# Designing a minibinder for a PHP-family hydrolase

A loop leucine, followed closely in sequence by a cysteine and a histidine, is the landmark of this site, which also offers aromatic and charged side chains. The target is a Eubacteriales protein classed with histidinol phosphatase and related hydrolases of the PHP family, and the sequence may be one domain of it. All structures and binding effects here are computed rather than measured, so they may be mistaken.

Target sequence: MEPQNIYKVELHAHTDETSLCGHVPAAGQVELYLKGGYQCLVLTDHYFPDFFTKLYPGKSWDEYADMLLAGYRAAKKAAEGTALTVLLGFELRSYEGMEDFLCYGMTEEDVYRYPMICQKSVKDMCDFAHQKGWFINQAHPYRDDYAQLHPVKDPTLIDAVEVYNGTPYVHNHNELALEWARKHHVIELSGSDAHRDYGACRGGIAFPYPIYSSQALIEGIKKQDYTLLRTQDEMQY

Starting minibinder, 77 residues: SAEERAREYRRRRWASIFNEPYLLELADAHADDPDARELKALLERAKREGTEEALMAFARRYLELRASGTLSSLRRQ

Here is the predicted structure of the unmutated complex.
């Protein structure tokens, strides 16, 4: 009866259609998130069109954009008629580094219009995103498995930071991310980084109202109208 | 050297793209499977050499095994 933050939103998830490391098809993610009681799933497949040109050469940009959108489009179709809203996002990585940035607010038209965003420096990529009104959330900023990641040196480049990454098989150092966010007064977010079925529904945020658009998501995040989700916050021991 | 740094960067970037630790564990669990052995050999070559050619050889074989359902079959065992 009392108002609660019951509208769960996933902010960090991958599909096997678009992410080379993904192991769950988009329709499977939709099913998992419906079963998990989520209202909104933001898909953030890796933005690696530079790798697509090497692995699948000889395509036009429009064809690579189709590949970038494949996971989202499949999920959107699978969610038709369900209670789950699917939103478009990406996990961006600049050519010059190994740090990942979740990006919310891009439309399908933006994907066709702006090729190879990954070929910008970290600063230029973040500035470009802000010029377009997109939202930048640095993912797992202290992860240290394939590389030793660090938060951006200039916190003004990002809008938020992932203080909880739910991936169970990597060293995320979530406690360090939380300390950094507090020290620099950066908006705190959470995400599952779902690649497999057991990795879904471990994180995200919850609002007291449903989220139906990327603009509403970004506005709600900026107002901080949410609580963070973590596996333990979902009553799992 | 610049070449050594470039090889190390490629190794790390590709490891993150293909979830390398999981693939090593999967291959080790199925050491008798010829596809798992080949995938591991290609991955080890890519790690050792760090060249674009070695990484592409691994990536193409990984994608073939993923498309054929072989990786899904190994995961279920």
């Amino acid at each position: 009866m009392e108002p609660q933050n019951i509208y769960k939103v996933e902010l960090h998830a991958h599909t096997d259609e678009t992410s080379l490391c993904g192991h769950v098809p988009a329709a499977g993610q939709v099913e998992l998130y419906l079963k998990g009681g989520y209202q909104c799933l933001v898909l953030t497949d890796h933005y690696f069109p530079d790798f697509f040109t090497k692995l699948y050469p000889g395509k036009s940009w429009d064809e690579y954009a189709d590949m970038l959108l494949a996971g989202y489009r499949a999920a959107k179709k699978a969610a038709e008629g369900t209670a789950l809203t699917v939103l478009l996002g990406f996990e961006l990585r600049s050519y010059e580094g190994m740090e990942d940035f979740l990006c919310y607010g891009m439309t399908e038209e933006d994907v066709y219009r702006y090729p190879m965003i990954c070929q910008k420096s970290v600063k230029d990529m973040c500035d470009f995103a802000h010029q377009k009104g997109w939202f930048i959330n640095q993912a797992h900023p202290y992860r240290d498995d394939y590389a030793q990641l660090h938060p951006v040196k200039d916190p003004t480049l990002i809008d938020a930071v992932e203080v909880y990454n739910g991936t169970p098989y990597v060293h995320n150092h979530n406690e360090l991310a939380l300390e950094w966010a507090r020290k620099h007064h950066v908006i705190e977010l959470s995400g599952s980084d779902a690649h497999r079925d057991y990795g879904a529904c471990r994180g995200g945020i919850a609002f007291p109202y449903p989220i139906y658009s990327s603009q509403a998501l970004i506005e709600g995040i900026k107002k901080q109208d949410y609580t963070l989700l973590r596996t333990q916050d979902e009553m799992q021991y | 050297s610049a070449e050594e740094r470039a090889r190390e960067y490629r190794r790390r970037r590709w490891a993150s793209i293909f979830n390398e630790p999981y693939l090593l564990e999967l291959a080790d669990a199925h050491a008798d499977d010829p596809d798992a052995r080949e995938l591991k050999a290609l991955l080890e070559r890519a790690k050792r050499e760090g060249t674009e050619e070695a990484l592409m050889a691994f990536a193409r074989r990984y994608l073939e095994l993923r498309a054929s359902g072989t990786l899904s079959s190994l995961r279920r065992q």

Each candidate is made from the best design so far and compared with it, and its mutations carry forward only where stated. Mutations are always in the binder, and target residues are labelled as such.

## The end of helix 1 and the loop after it

The first candidate is Ile17Asp + Phe18Leu. Binder Ile17 rests against target Leu20, Phe48 and Phe51, with a backbone hydrogen bond to target Cys21, while binder Phe18 touches target Leu20. Predicted binding is weaker. Asp17 forms a salt bridge with target Arg93 but loses target Leu20 and Cys21, whereas Leu18 keeps its contact. A charge beside nonpolar groups may be costly, though the mutations cannot be judged separately here.

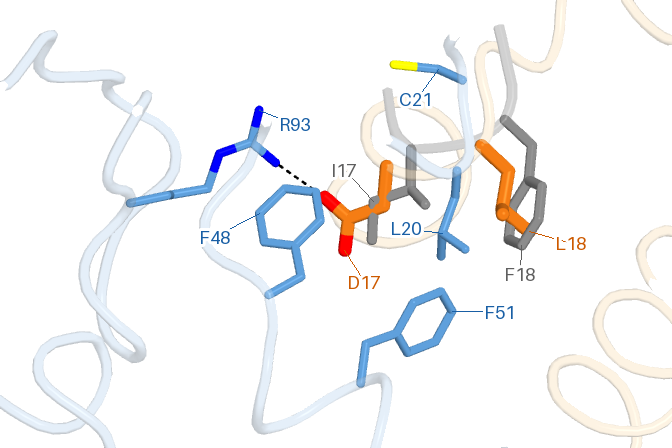
Ile17Asp + Phe18Leu, with old side chains in gray, new ones in orange, and target Leu20, Cys21, Phe48, Phe51 and Arg93 in blue. These views use one predicted model apiece and draw its polar contacts as dashes; the text follows the consensus of the predictions, so the two can differ.

Asn19Asp changes a loop residue that only grazes target Cys21, Tyr169 and Arg196. It is favored by the calculation and carried forward. Asp19 sits against target Cys21 and His23, hydrogen bonds to that histidine and forms a salt bridge with target Arg196. The likely gain is a negative charge beside suitable partners, with almost no change in size.

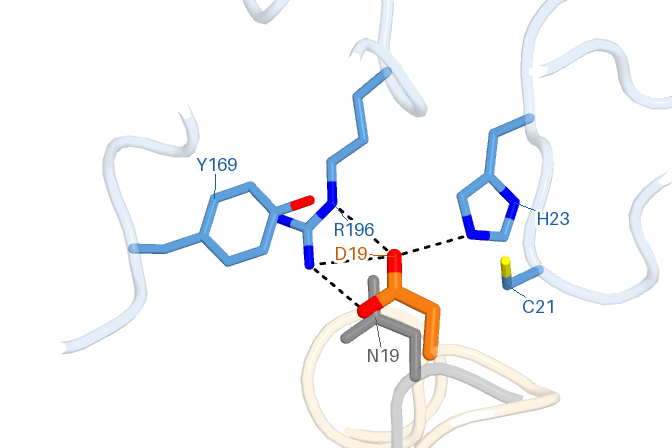
Asn19Asp with target Cys21, His23, Tyr169 and Arg196.

Phe18Leu + Leu23Ile replaces the ring on target Leu20 and a helix 2 leucine that brushes target His23. The pair is predicted to be harmless, but brings no gain and is not kept. Leu18 still reaches target Leu20, Ile23 has no lasting contact, and some helix 4 contacts rearrange. Binder position 18 apparently does not need to be aromatic.

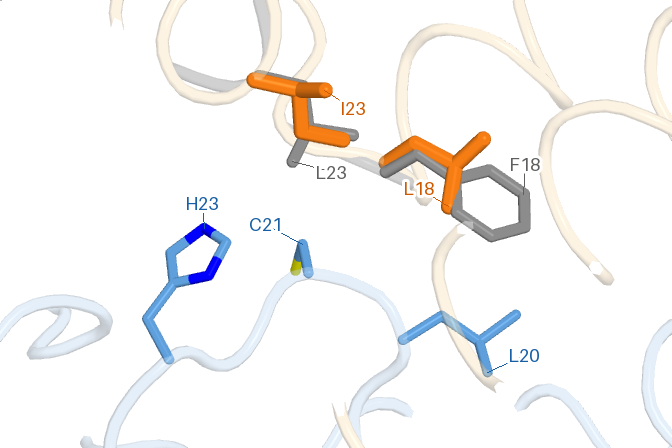
Phe18Leu + Leu23Ile beside target Leu20, Cys21 and His23.

## The helices on either side of the loop

In Leu63Lys + Arg66Gly, both on helix 4, the old leucine touches target Leu55 and Tyr56, and the arginine hydrogen bonds to the backbone of target Asp16, Ser19 and Leu20. This candidate is expected to hurt. Lys63 lies against target Leu20 and Tyr56, while Gly66 loses touch with the target. Lost hydrogen bonds, a charge among nonpolar groups and glycine's poor helix propensity could all contribute.

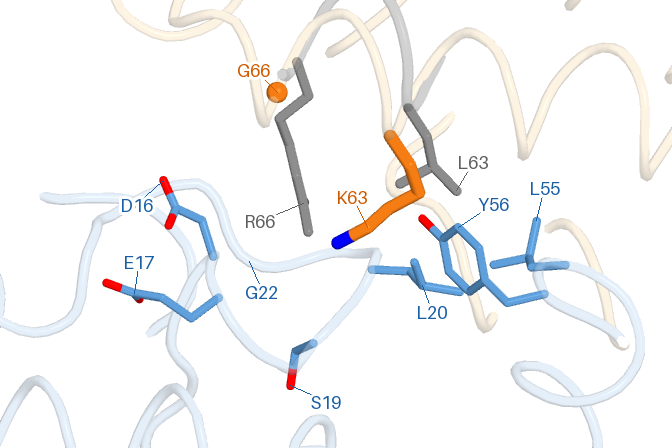
Leu63Lys + Arg66Gly with target Asp16, Ser19, Leu20, Leu55 and Tyr56.

Ser16Leu replaces a helix 1 serine that hydrogen bonds to target Arg93 and touches target Tyr146. The calculation disfavors it. Leu16 leans on target Arg93 and Met98 instead, and neighboring binder contacts shift. Leucine's side chain cannot accept a hydrogen bond, so this spot probably suits something small and polar.

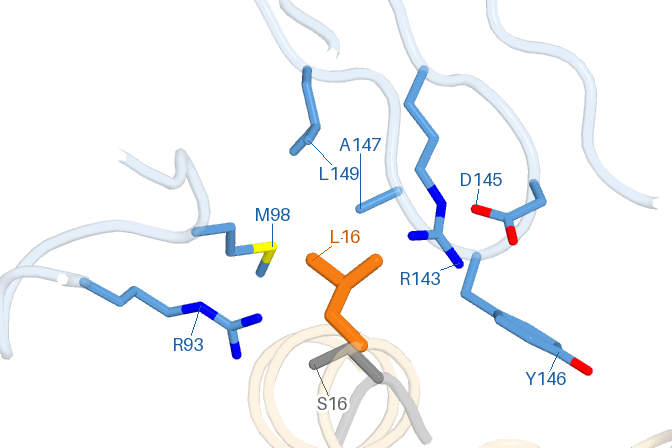
Ser16Leu among target Arg93, Met98 and Tyr146.

Leu63Ile moves the branch point of the side chain facing target Leu55 and Tyr56. Predicted binding is stronger, and Ile63 joins Asp19 in the best design so far. Its partners are unchanged, although binder Arg66 now also rests on target Leu20. A subtly better fit is plausible, but the contacts explain little.

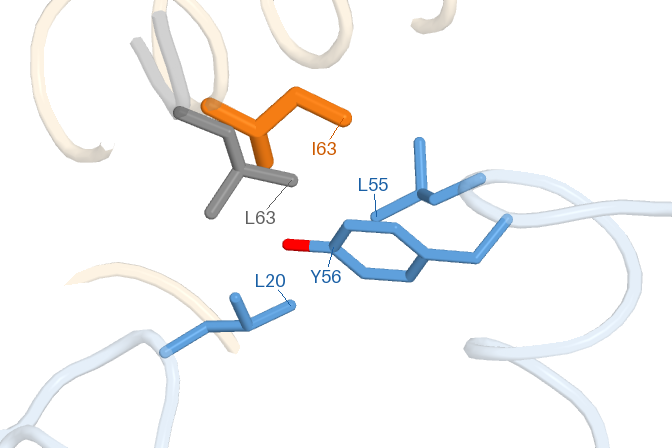
Leu63Ile with target Leu20, Leu55 and Tyr56.

Tyr22Ala removes a helix 2 ring that lies against target His23 and Arg196. The mutation is predicted to be harmful. Alanine scarcely reaches either residue, and binder Asp19 loses its packing against target His23. The ring probably both covers this surface and supports the nearby aspartate.

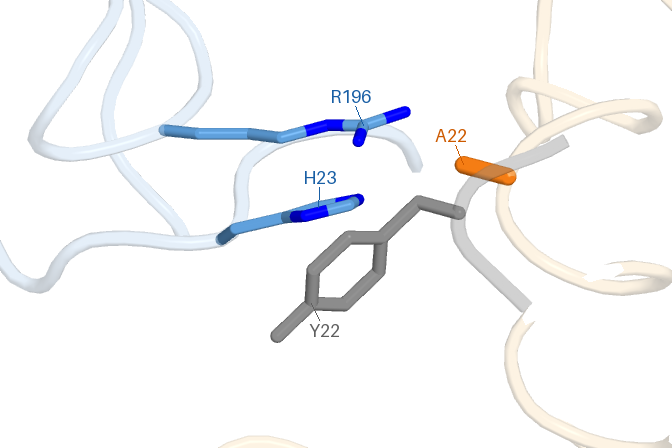
Tyr22Ala beside target His23 and Arg196.

Arg60Leu + Ile63Leu changes an arginine at the edge of target Lys54 and Leu55, and restores the original leucine facing target Leu55 and Tyr56. The combination is disfavored by the calculation. Leu60 gains contact with target Leu55, and Leu63 keeps the isoleucine's partners. Undoing the earlier improvement could account for the result, so the effect of Leu60 is unclear.

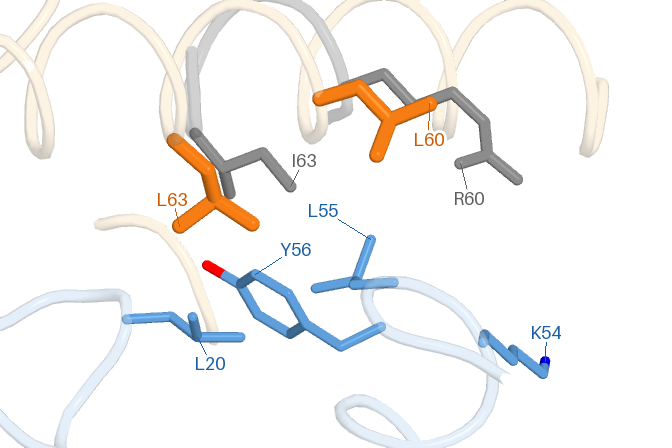
Arg60Leu + Ile63Leu with target Leu20, Lys54, Leu55 and Tyr56.

## Helix 1 and the contacts around target Asp16

Arg12Phe + Arg75Gln alters helices 1 and 5. Binder Arg12 touches target Tyr146, while binder Arg75 forms a salt bridge with target Asp16 and meets target His23. Predicted binding is about the same, and neither mutation is kept. Phe12 spans target Tyr146 and Ala147, and Gln75 gives up the salt bridge but hydrogen bonds to target His23. Gains and losses may cancel, or both positions may be tolerant.

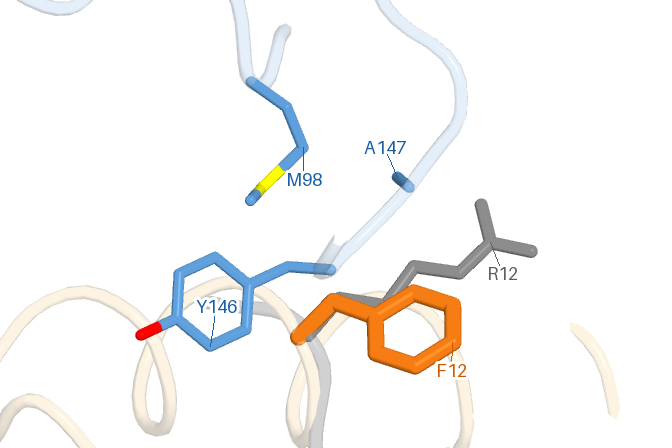
Arg12Phe near target Met98, Tyr146 and Ala147.

Next comes Tyr9Lys + Arg66Gln. The tyrosine touches target Met98 and hydrogen bonds to the backbone of target Tyr95, while the arginine bonds along the target backbone at Asp16, Ser19, Leu20 and Gly22. The calculation is indifferent, so the design stays as it is. Lys9 makes no stable contact, but Gln66 touches and hydrogen bonds to target Asp16. This suggests that neither the tyrosine nor the arginine's full network is essential.

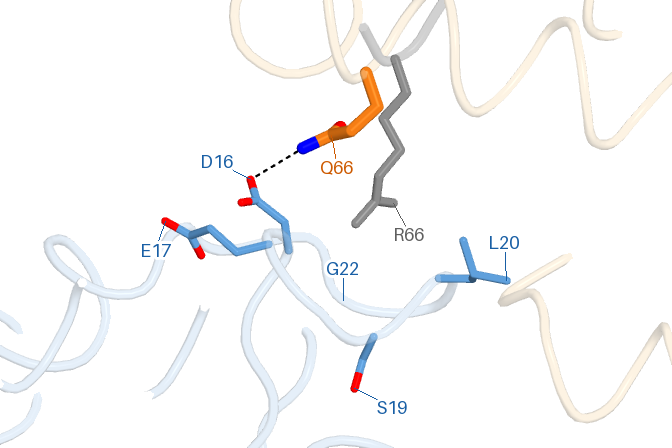
Arg66Gln with target Asp16, Ser19, Leu20 and Gly22.

## The binder loop and the face of helix 4

Asp19Tyr puts a large, neutral ring in place of the carboxylate that engages target Cys21, His23 and Arg196. It is expected to hurt. Tyr19 still contacts target Cys21 and Arg196, but the hydrogen bond and salt bridge are gone. Extra bulk seems a poor substitute for those polar interactions.

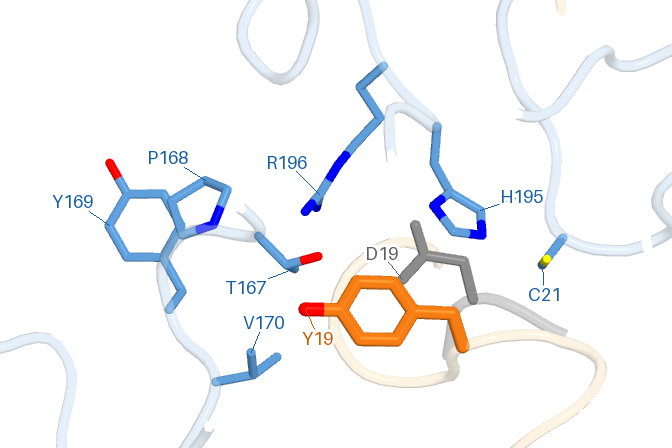
Asp19Tyr among target Cys21, Tyr169, His195 and Arg196.

In Tyr62Ile + Ile63Met, the outgoing tyrosine hydrogen bonds to the backbone of target Leu20, and the outgoing isoleucine sits on target Leu55 and Tyr56. Predicted binding weakens. Ile62 has no consistent partner, and Met63 trades the former contacts for target Leu20. Either loss could be responsible, and new packing elsewhere does not appear to compensate.

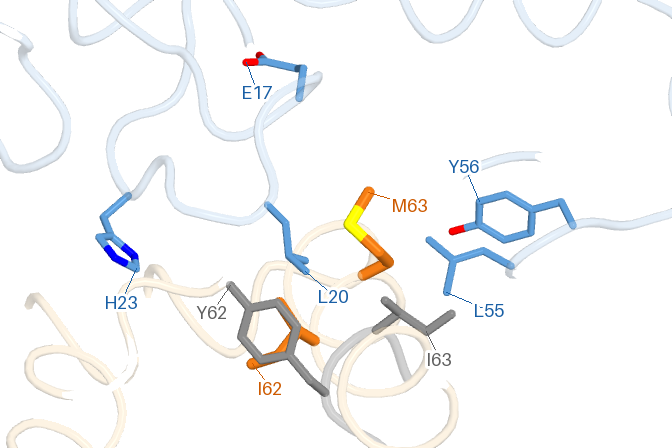
Tyr62Ile + Ile63Met with target Leu20, His23, Leu55 and Tyr56.

Asp19His + Leu23Gly changes the aspartate bonded to target His23 and Arg196, along with the leucine that skims that histidine. The pair is predicted to be very harmful. His19 leaves its predecessor's partners and only grazes target Asp145 and Tyr146, Gly23 makes no lasting contact, and binder Tyr62 and Ile63 lose contacts too. Losing the carboxylate is a likely cause, though glycine may also loosen helix 2.

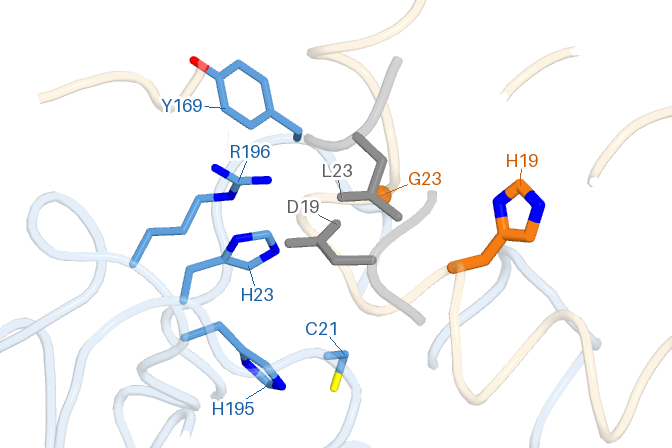
Asp19His + Leu23Gly near target Cys21, His23 and Arg196.

Tyr62Phe + Ile63Val removes the hydroxyl bonded to the backbone of target Leu20 and shortens the residue on target Leu55 and Tyr56. Predicted binding hardly changes, and the pair is not adopted. Phe62 rests against target Leu20, while Val63 retains target Tyr56. Compared with Tyr62Ile + Ile63Met, this preserves a ring and a beta-branched neighbor, which may matter more than the hydroxyl.

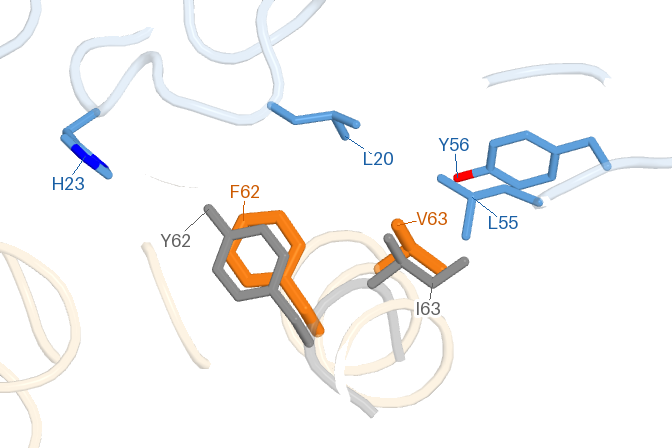
Tyr62Phe + Ile63Val beside target Leu20, Leu55 and Tyr56.

## Charged target residues and their nonpolar neighbors

Arg13Tyr + Arg66Lys exchanges arginines on separate helices. Binder Arg13 forms a salt bridge with target Asp50, bonds to the backbone of target Gly97 and touches target Met98, with the positive target Arg93 nearby. Binder Arg66 bonds to the target backbone from Asp16 to Gly22. The calculation favors this candidate, and both mutations carry forward.

Tyr13 lies against target Asp50 and Met98. Lys66 keeps its packing on target Asp16 and Leu20 and a backbone bond to the aspartate, with which it now also forms a salt bridge. Binder Trp14 moves from target Phe51 to target Leu55, and binder Ile17 loses its backbone bond to target Cys21. Relief of charge repulsion and the new ion pair are both plausible reasons, but neither mutation is tested alone.

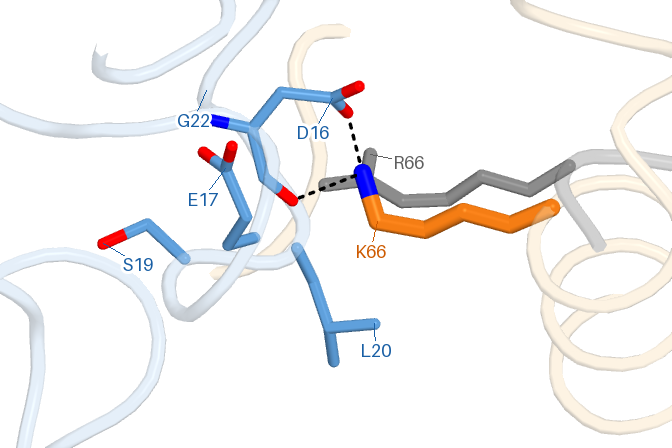
Arg66Lys with target Asp16, Ser19, Leu20 and Gly22.

Met56Leu swaps the helix 4 side chain lying along target Lys54. It is predicted to be harmless, without a gain, so methionine stays. Leu56 makes the same contact, suggesting that either nonpolar residue can cover the lysine's hydrocarbon stem.

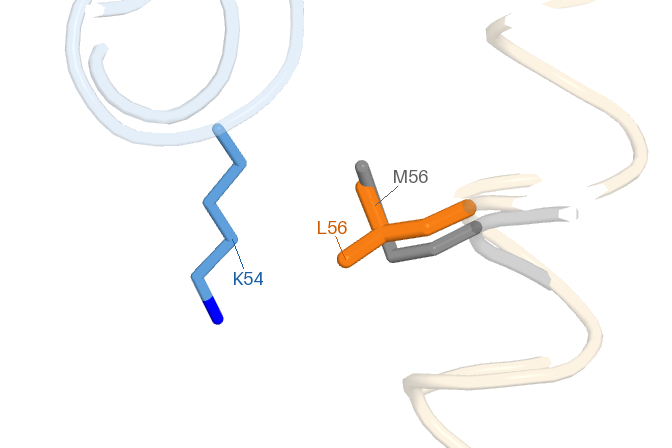
Met56Leu beside target Lys54.

Asp19Tyr is now tried with Tyr13 and Lys66 present, again replacing the aspartate bonded to target His23 and Arg196. Predicted binding is much weaker. The binder shifts on the target, and Tyr19 ends up against target Arg143 and His195. The movement suggests that the aspartate helps to position the whole binder.

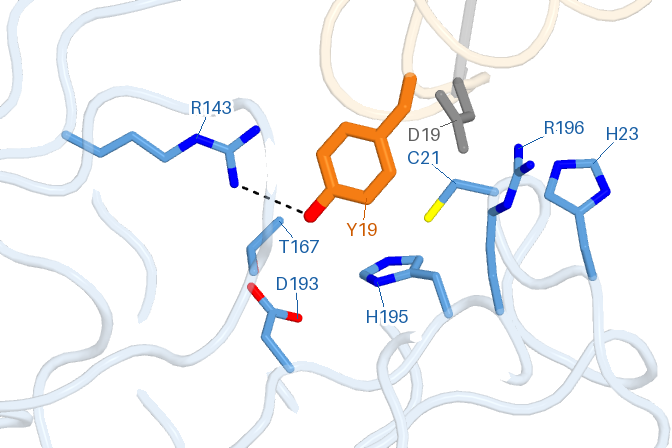
Asp19Tyr with target His23, Arg143, His195 and Arg196.

Ile17Val + Leu71Ile trims the residue touching target Phe48 and changes a helix 5 leucine with no regular target contact. The pair is expected neither to help nor to hurt, and is not kept. Val17 still meets target Phe48, and Ile71 stays out of the interface. A slightly smaller nonpolar residue seems sufficient at binder position 17.

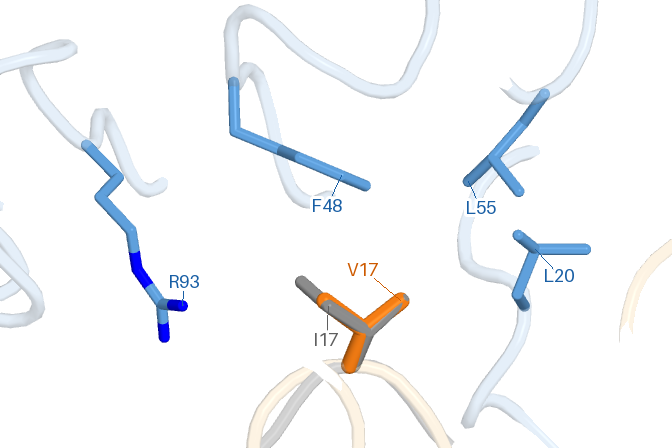
Ile17Val among target Leu20, Phe48, Leu55 and Arg93.

## The whole interface

The best design overall carries Arg13Tyr + Asn19Asp + Leu63Ile + Arg66Lys. The calculation strongly favors it over the starting design and models its interface with confidence.

Final sequence: SAEERAREYRRRYWASIFDEPYLLELADAHADDPDARELKALLERAKREGTEEALMAFARRYIELKASGTLSSLRRQ

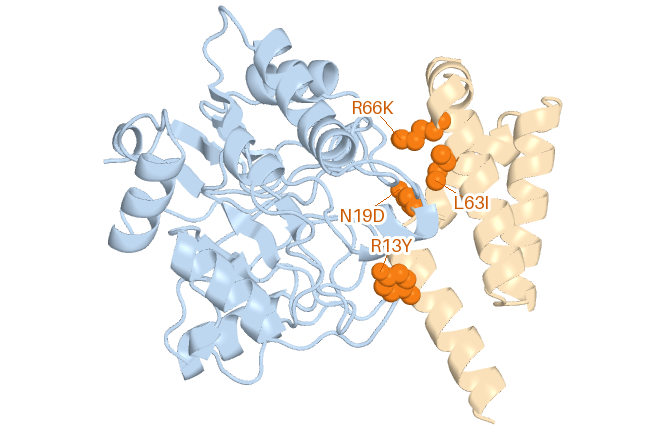
The final complex, with the target in pale blue, the binder in pale orange and side chains that differ from the start as orange spheres.

The predictions most clearly favor aspartate at binder position 19, where it engages target His23 and Arg196, supported by the ring of binder Tyr22. They also favor a small hydrogen-bonding residue at binder position 16, facing target Arg93, and nonpolar residues at 17 and 18 against target Phe48 and Leu20.

On binder helix 4, the favored pattern is an aromatic ring at 62 beside target Leu20, isoleucine at 63 on target Leu55 and Tyr56, and a long polar side chain at 66 reaching target Asp16. Lysine there is favored together with a neutral tyrosine at binder position 13. Binder positions 9, 12, 56, 71 and 75 appear tolerant of the substitutions tried.

In the binder, the predictions argue against exchanging Asp19 for a ring, putting leucine at 16 or cutting Tyr22 down to alanine. Less certainly, because the evidence comes from paired mutations, they also discourage charges at 17 or 63, glycine at 23 or 66, and losing the ring at 62.